Fitting an antibody Fv to the phosphocarrier protein HPr

A surface that mixes exposed hydrocarbon with charged and polar groups poses a double problem: a binder must cover the greasy parts without stranding the polar ones away from water. This largely helical site on the phosphocarrier protein HPr was such a surface. The effect of each substitution was judged from a computed structure, so neither structures nor outcomes were measured.

Target sequence: MSTRTTTIAAASGLHARPAAMFVQAASKSGLAVTIGRPGETPVDARSILSVMGLGAKFGETVELSAEGDNADEVLDTLVANLQTDPEA

Starting Fv: VH: EVQLVQSGAEVKKPGSSVKVSCKASGGSLREFGISWVRQAPGQGLEWMGGIFLLFGMENYAQKFQGRVTITADESTSTAYMELSSLRSEDTAVYYCARVNLEYFIGEIDSWGQGTLVTVSS VL: NFMLTQPHSVSESPGKTVTISCTRSSGNIGRNFVYWYQQRPGSAPTTVIYRDDKRPSGVPDRFSGSIDSSSNSASLTISGLKTEDEADYYCQSYDAFELYMVFGGGTKLTVL

The two are predicted to dock like this:
Amino acid sequence: MSTRTTTIAAASGLHARPAAMFVQAASKSGLAVTIGRPGETPVDARSILSVMGLGAKFGETVELSAEGDNADEVLDTLVANLQTDPEA
Amino acid sequence: EVQLVQSGAEVKKPGSSVKVSCKASGGSLREFGISWVRQAPGQGLEWMGGIFLLFGMENYAQKFQGRVTITADESTSTAYMELSSLRSEDTAVYYCARVNLEYFIGEIDSWGQGTLVTVSS
Amino acid sequence: NFMLTQPHSVSESPGKTVTISCTRSSGNIGRNFVYWYQQRPGSAPTTVIYRDDKRPSGVPDRFSGSIDSSSNSASLTISGLKTEDEADYYCQSYDAFELYMVFGGGTKLTVL
């Protein structure tokens, strides 16, 4: 299992377009990726309803996890996604 | 299973507007998106735009920007597409399509029956 | 925006295999899912492939989809062609950031 921690760069938080882009990237990865606040039960990063329900705000810290041979590469891609404000 | 039922065929004069309705049954408009796709006689499928209430968003194909307006009424579970400044080239079958939001805007999982709009002088 | 380019028509004999290409003009085709629709005259399109390579229930396993990143294209392959496969076929993809869909121009399949 690989993990990454990052902060949400989208000014509006992880809603609407930022959430949709993140979920799309997680879905295309082919891996079961999870996202959550550190120390809390994570949610499925491939579910738009779960990710929006997380309610992660601008500047908030989140933790990503995945398993698989290419998990580190997938997580690095998703971290880069979260570190970019697609609405800026 | 969600079913999409569209308003009936229309005949319009050049320069006028048309508004086609698409009523969704079996689900909330917040659970999915609605896209509009048209097909002129003997031609291919052409995406016009879509509305995604969960995200508070709508978007339009560049070709139709300024002429098309897509709206929704959640209380009646009905989406609308209005096309203005009609020309004969706008003669087509207009489809609404349900978009599965789990895989964001790309997955059409149901089509309306189509609405023929004929533009003739 | 990007375009999806398909051949205008393809033909092949019953029992043979045909491949219909769908080339994306810009951006990496592998970043978004590709869908394939079959349409017969007078009917709305129906999905034959979703999410690159998956078949809906009821679609025969002789329909398959694939992605080729090196040519930036998707393909629909129909093996064991039957006369009932004669139809128009469209590929479709999207841009998740700008929130738009794109259909290919369509391919008329004739089974001779």
């Amino acid at each position: 299992m690989s993990t990454r921690t990052t902060t949400i760069a989208a000014a509006s938080g992880l809603h609407a377009r930022p959430a949709a882009m993140f979920v799309q990237a997680a879905s295309k990865s082919g891996l079961a990726v999870t996202i959550g606040r550190p120390g809390e039960t994570p949610v499925d990063a491939r579910s738009i309803l779960s990710v929006m329900g997380l309610g992660a705000k601008f500047g908030e810290t989140v933790e990503l996890s995945a398993e698989g041979d290419n998990a580190d590469e997938v997580l690095d891609t998703l971290v880069a996604n979260l570190q970019t404000d697609p609405e800026a | 299973e969600v079913q999409l039922v569209q308003s009936g065929a229309e005949v319009k004069k050049p320069g006028s507007s048309v508004k086609v309705s698409c009523k969704a049954s079996g689900g909330s408009l917040r659970e999915f998106g609605i896209s509009w796709v048209r097909q002129a006689p003997g031609q291919g499928l052409e995406w016009m735009g879509g509305i995604f209430l969960l995200f508070g968003m709508e978007n339009y194909a560049q070709k139709f920007q300024g002429r098309v307006t897509i709206t929704a009424d959640e209380s009646t579970s009905t989406a609308y597409m209005e096309l203005s400044s009609l020309r004969s080239e706008d003669t087509a079958v207009y489809y609404c399509a349900r978009v599965n939001l789990e895989y964001f805007i790309g997955e059409i999982d149901s089509w309306g029956q189509g609405t023929l709009v004929t533009v003739s002088s | 925006n990007f375009m999806l380019t398909q051949p205008h028509s393809v033909s092949e004999s019953p029992g043979k295999t045909v491949t219909i290409s769908c080339t994306r003009s810009s951006g990496n085709i592998g970043r978004n899912f590709v869908y394939w629709y079959q349409q017969r005259p007078g009917s709305a399109p129906t999905t034959v492939i979703y999410r690159d390579d998956k078949r809906p229930s009821g679609v025969p396993d002789r329909f398959s989809g694939s992605i080729d990143s090196s040519s930036n294209s998707a393909s629909l392959t129909i093996s064991g062609l039957k006369t009932e496969d004669e139809a128009d076929y469209y590929c479709q993809s999207y841009d998740a950031f700008e929130l738009y869909m794109v259909f290919g121009g369509g391919t008329k399949l004739t089974v001779l």

HC and LC denote the binder's heavy and light chains, each numbered sequentially.

1. Methionine in place of HC Glu102, in CDR-H3, left the predicted stability of the complex about the same. Glutamate had grazed HPr Arg46, Ser47 and Ile48. Methionine rested against the first two, but the closer fit brought no evident advantage, and the starting design remained the running best.

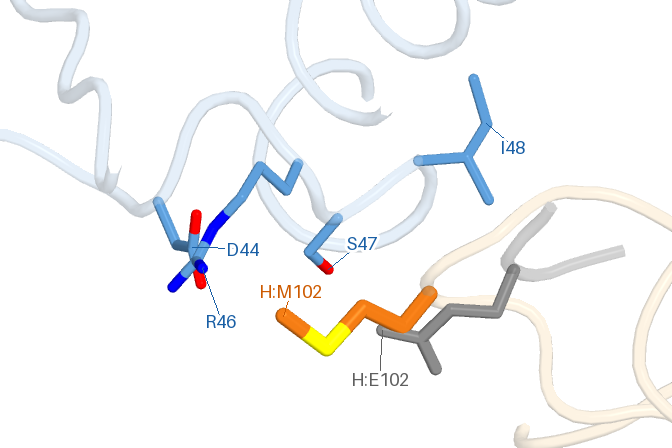
Methionine (orange) in place of HC Glu102 (gray), with HPr Arg46, Ser47 and Ile48 (blue). Each close-up shows one of several predicted models, with close polar atoms joined by dashes; some don't hold up in repeat predictions, and the text doesn't count them.

2. Isoleucine in place of HC Leu54 (CDR-H2), with glutamine in place of LC Lys54 (CDR-L2), was predicted neither to stabilize nor to destabilize the complex. The HC residue traded HPr Leu49 for Met52, one hydrophobic partner for another, while the LC position had no lasting contact in either form. Neither substitution was kept.

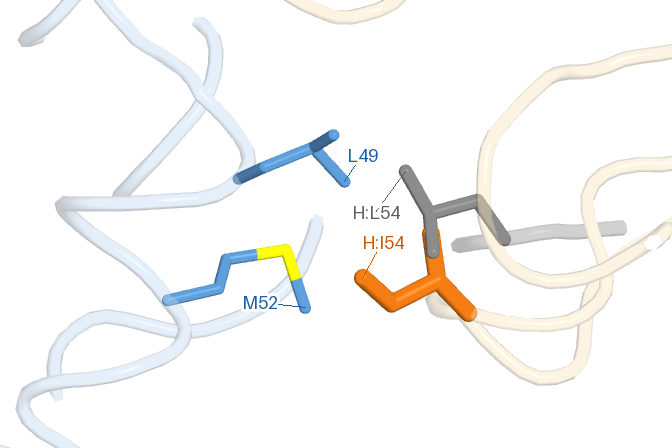
Isoleucine in place of HC Leu54, with HPr Leu49 and Met52.

3. This mutant combined glutamate in place of HC Leu101 and isoleucine in place of HC Phe104 (both CDR-H3) with glutamate in place of LC Phe33 (CDR-L1). Severe destabilization was predicted, and it was discarded. The original residues had respectively brushed HPr Ile48 and lain against Ala20 and Lys28; the mutant could not be placed reliably. Putting charges at nonpolar contacts may have been costly, but no single cause was isolated.

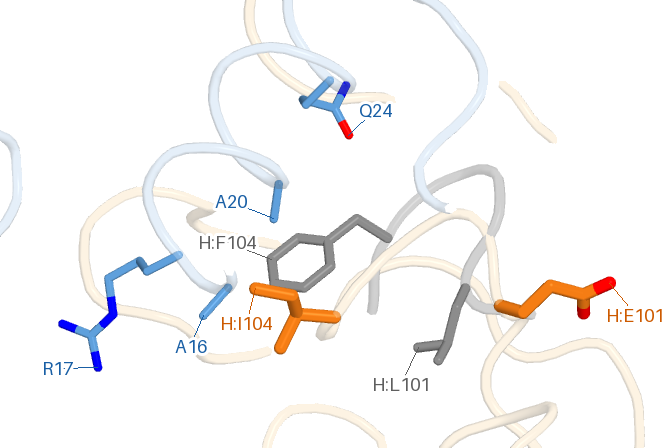
Glutamate and isoleucine in place of HC Leu101 and Phe104, overlaid on the earlier pose, with HPr Ala16, Arg17, Ala20 and Gln24.

4. Tryptophan in place of LC Asp52, in CDR-L2, was predicted to destabilize the complex greatly. Aspartate had formed a salt bridge with HPr Lys28, which a bulky, neutral indole cannot do. No dependable binding geometry emerged, and the aspartate stayed.

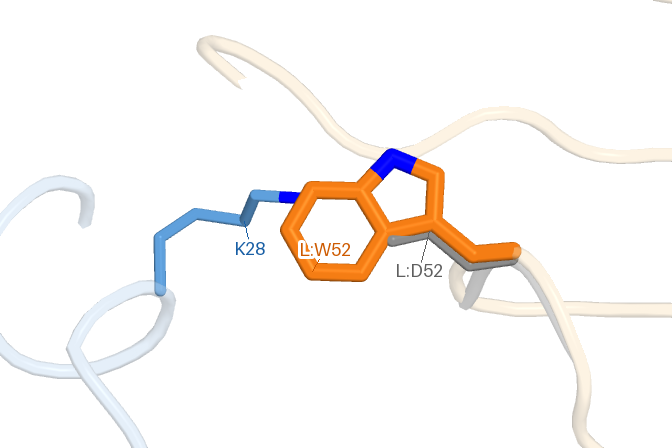
Tryptophan in place of LC Asp52, overlaid on the earlier pose, with HPr Lys28.

5. With aspartate in place of LC Phe33, the predicted complex was less stable. The ring had lain against HPr Lys28, and without it the binder's position became uncertain. A short carboxylate probably could not cover lysine's hydrocarbon stem, despite its complementary charge. Phenylalanine was retained.

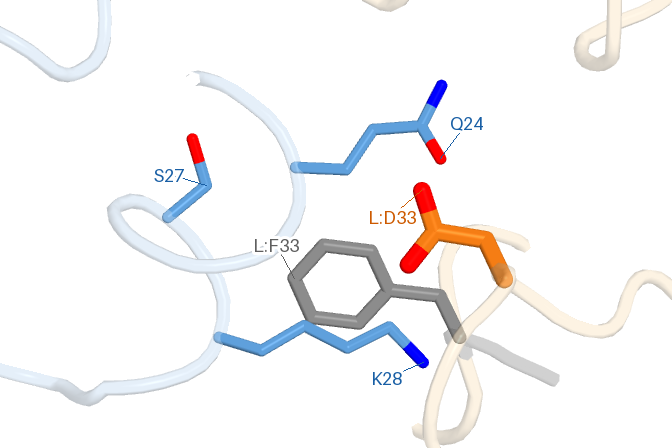
Aspartate in place of LC Phe33, with HPr Gln24, Ser27 and Lys28.

6. Aspartate in place of LC Arg31 (CDR-L1), together with tryptophan in place of LC Asp52, was predicted to destabilize the complex and was dropped. Arginine had only skimmed HPr Gln24 and Lys28, but Lys28 again lost its salt-bridge partner, and the docking was unreliable. The penalty was smaller than for tryptophan alone, hinting that the new aspartate partly compensated.

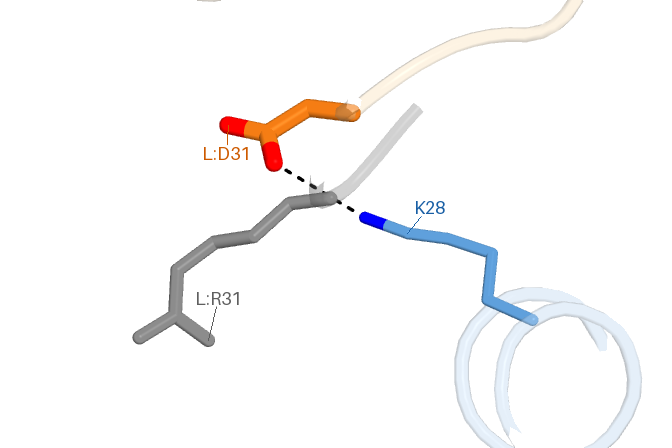
Aspartate in place of LC Arg31, with HPr Lys28.

7. For glutamine in place of LC Phe33, the prediction was a large destabilization. The ring's contact with HPr Lys28 was again removed, and no trustworthy arrangement resulted. Since neutral and acidic replacements both fared poorly, the position appeared to need a broad nonpolar face. The running best was unchanged.

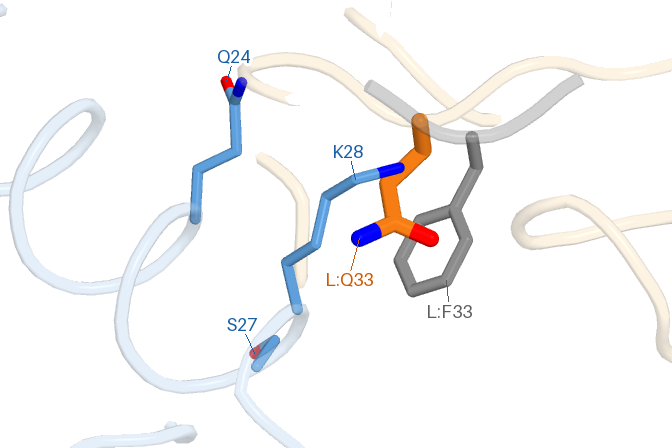
Glutamine in place of LC Phe33, with HPr Gln24, Ser27 and Lys28.

8. Alanine in place of HC Gly33 (CDR-H1) and aspartate in place of LC Arg31 were together predicted to stabilize the complex, giving a new running best. The HC position had no persistent contact before or after. The aspartate made a backbone hydrogen bond with HPr Gln24, which arginine had merely brushed, and LC Leu99 settled against HPr Arg17. Reversing a positive charge near HPr Lys28 plausibly helped, although this mutant did not separate the two substitutions.

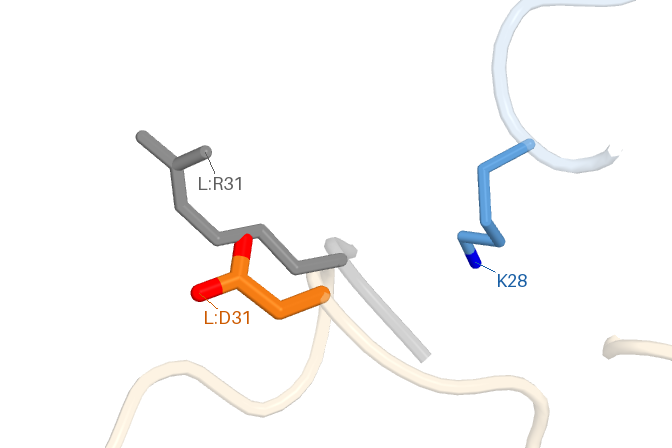
Aspartate in place of LC Arg31, with HPr Lys28.

9. Tryptophan in place of LC Met101, in CDR-L3, stabilized the predicted complex and was carried forward. Neither side chain touched HPr consistently. However, HC Glu102 gained hydrogen bonds involving backbone with HPr Ser47 and Ile48, while HC Phe104 left HPr Ala20. The larger residue may have acted indirectly by repositioning CDR-H3.

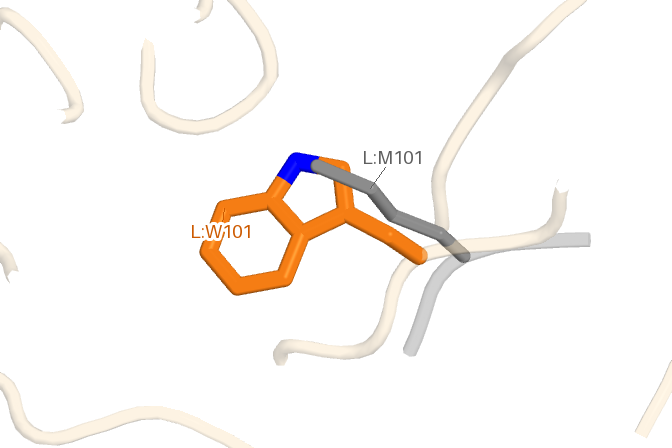
Tryptophan in place of LC Met101, with no HPr residue near enough to draw.

10. The next mutant carried isoleucine in place of HC Leu54, histidine in place of LC Asn32 (CDR-L1) and threonine in place of LC Tyr100 (CDR-L3). Predicted to stabilize the complex, it became the running best. Where asparagine had made only glancing contact, histidine formed a hydrogen bond with HPr Gln24 and a backbone hydrogen bond with Lys28. Isoleucine kept the contacts that leucine by then had with HPr Leu49 and Met52, and neither residue at LC position 100 engaged the target steadily. HC Leu101 and Tyr103 paired their backbones with HPr Leu49 and Ile48, although other contacts lapsed, including the bond from LC Tyr94 to HPr Gln24. The credit belonged to the set as a whole.

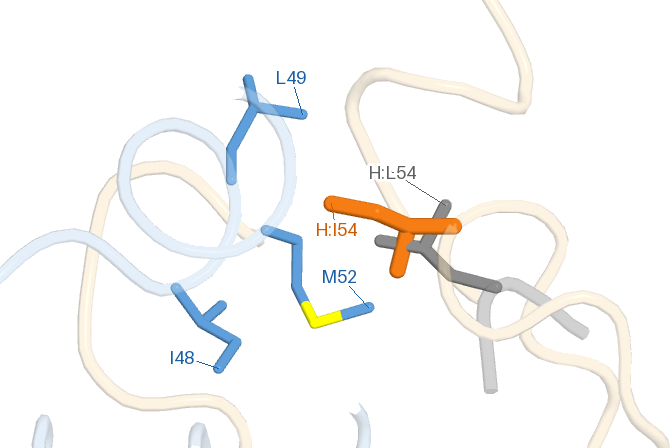
Isoleucine in place of HC Leu54, with HPr Ile48, Leu49 and Met52.

11. Isoleucine in place of HC Phe52, in CDR-H2, was predicted to stabilize the complex and joined the running best. Neither residue held a contact with HPr, but the neighbors rearranged. HC Ile54 released HPr Leu49 and Met52, HC Phe55 moved from HPr Ala16 onto Leu49 and Gly53, and HC Glu31 also reached HPr Leu49. The smaller side chain perhaps let the loop sit better on this hydrophobic patch.

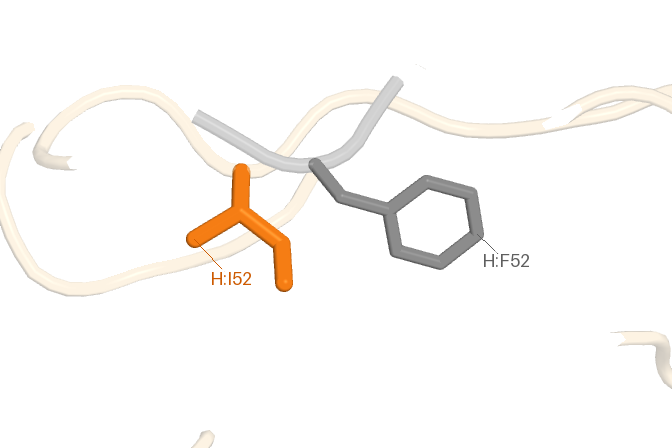
Isoleucine in place of HC Phe52, with no HPr residue near enough to draw.

12. Arginine in place of LC Asp31, with glycine in place of LC Ala96 (CDR-L3), sharply destabilized the predicted complex and was rejected. Alanine had nestled against HPr Ala20, Met21 and Gln24, whereas glycine, lacking the methyl group, scarcely reached that helix. Arginine gained a backbone hydrogen bond with HPr Gln24, which aspartate by now only grazed, but CDR-H3 lost backbone hydrogen bonds with HPr Ser47 and Ile48.

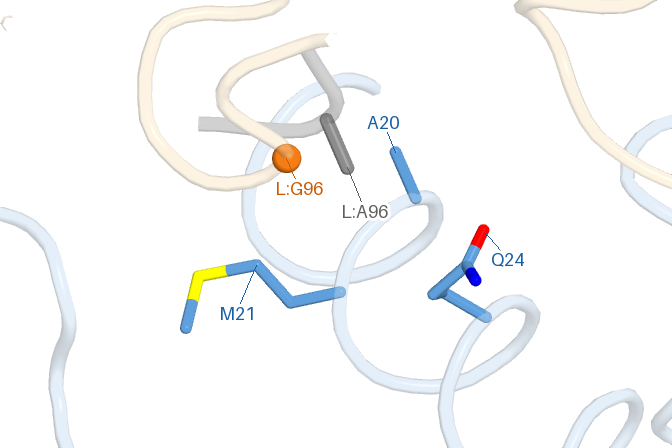
Glycine in place of LC Ala96, with HPr Ala20, Met21 and Gln24.

13. On its own, arginine in place of LC Asp31 was predicted to destabilize the complex, so aspartate stayed. Both residues touched HPr Gln24 and Lys28 only lightly, but HC Phe104 lost its backbone pairing with HPr Arg46 and Ile48. Repulsion from Lys28 may have shifted the binder. The milder penalty suggested that glycine had added its own cost in mutant 12.

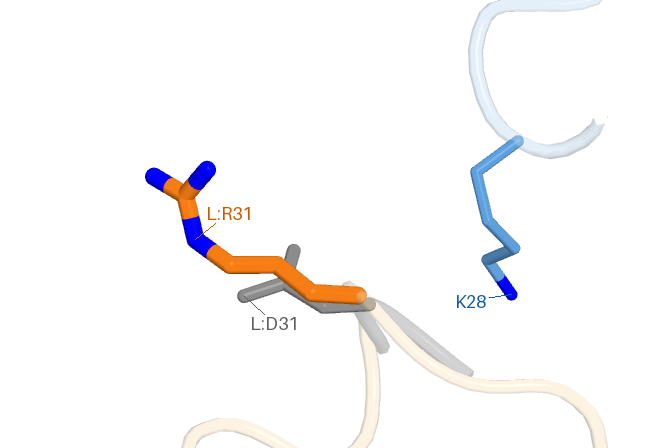
Arginine in place of LC Asp31, with HPr Lys28.

14. Isoleucine in place of HC Tyr103 (CDR-H3), aspartate in place of LC His32 and arginine in place of LC Phe97 (CDR-L3) were predicted to destabilize the complex strongly, and none was kept. Isoleucine, like tyrosine, hardly met the target. Aspartate held on to HPr Gln24 but lost the backbone hydrogen bond with Lys28. Arginine still lay against HPr Met21 but gave up the ring's packing with Arg17 and Pro86. A positive charge beside Arg17 was a plausible liability, though it was not tested alone.

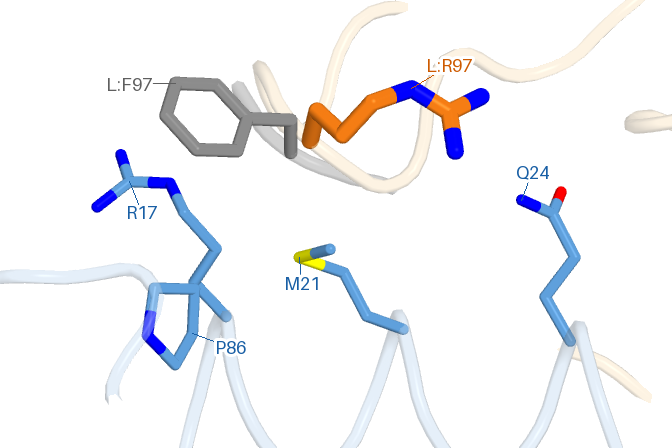
Arginine in place of LC Phe97, with HPr Arg17, Met21 and Pro86.

15. Phenylalanines in place of HC Leu101 and Tyr103, with valine in place of LC Tyr94 (CDR-L3), gave a far less stable predicted complex and were set aside. HC Phe101 kept leucine's contact with HPr Ile48 but lost its packing with Leu49 and its backbone hydrogen bonds with Ser47 and Leu49. HC Phe103 acquired a backbone hydrogen bond with HPr Ser27, and LC position 94 remained marginal to HPr Gln24. The ring at HC position 101 may have fitted poorly, but its share of the loss was unresolved.

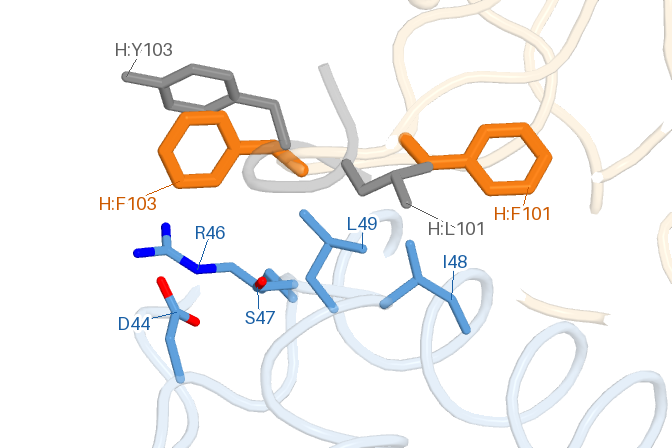
Phenylalanines in place of HC Leu101 and Tyr103, with HPr Arg46, Ser47, Ile48 and Leu49.

16. Arginines in place of HC Glu102 and LC Asp31, with serine in place of LC Ala96, were predicted to destabilize the complex and were not adopted. HC Arg102 preserved the backbone hydrogen bond with HPr Ser47, and LC position 31 stayed peripheral. Serine still fitted against HPr Ala20 and Met21, exchanging packing with Gln24 for a hydrogen bond. These contacts did not explain the loss, for which LC Arg31 might have sufficed, given mutant 13.

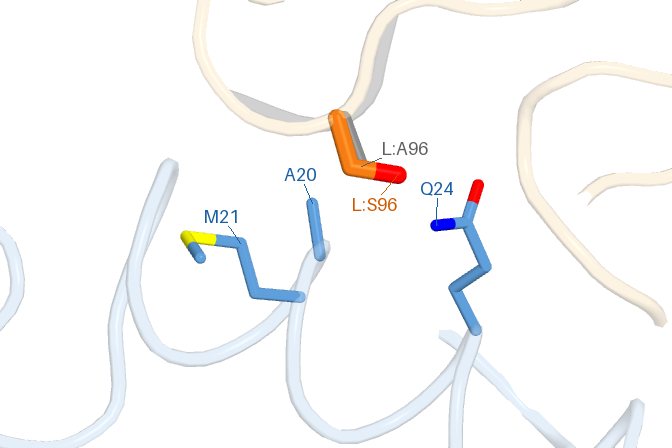
Serine in place of LC Ala96, with HPr Ala20, Met21 and Gln24.

The best design overall was mutant 11, predicted to form a far more stable complex than the starting Fv, with a confidently modelled interface. It carried HC Ala33, Ile52 and Ile54 and LC Asp31, His32, Thr100 and Trp101.

Final Fv: VH: EVQLVQSGAEVKKPGSSVKVSCKASGGSLREFAISWVRQAPGQGLEWMGGIILIFGMENYAQKFQGRVTITADESTSTAYMELSSLRSEDTAVYYCARVNLEYFIGEIDSWGQGTLVTVSS VL: NFMLTQPHSVSESPGKTVTISCTRSSGNIGDHFVYWYQQRPGSAPTTVIYRDDKRPSGVPDRFSGSIDSSSNSASLTISGLKTEDEADYYCQSYDAFELTWVFGGGTKLTVL

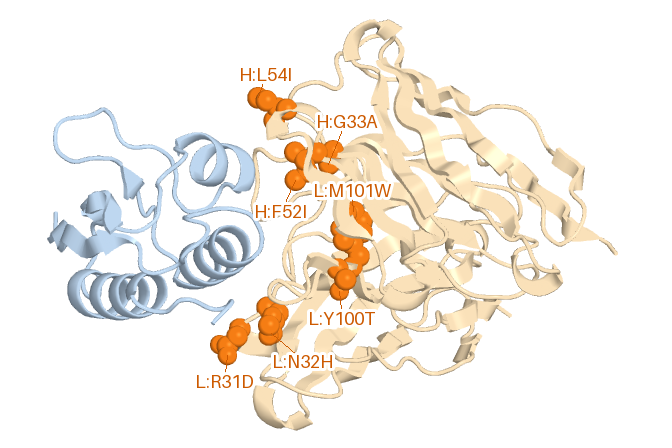
The final complex, with HPr in pale blue, the Fv in pale orange and substituted side chains as orange spheres.

Around HPr Gln24 and Lys28, the predictions favored a salt-bridging carboxylate at LC Asp52, an aromatic face at LC Phe33, an acid at LC position 31 and, less certainly, hydrogen bonding from LC His32. Along HPr Arg17 to Met21, they favored the methyl group of LC Ala96 and the larger nonpolar LC Phe97 and Leu99. From HPr Arg46 to Gly53, the preferred design supplied hydrophobic cover through HC Phe55, Met57 and Leu101, with backbone hydrogen bonds from CDR-H3, apparently supported from behind by HC Ile52 and LC Trp101. The predictions disfavored losing the salt bridge, making LC position 33 polar or placing arginine at LC position 31. On the weaker evidence of combined substitutions, they also argued against glycine at LC position 96, arginine at LC position 97, and an acid or a ring at HC position 101.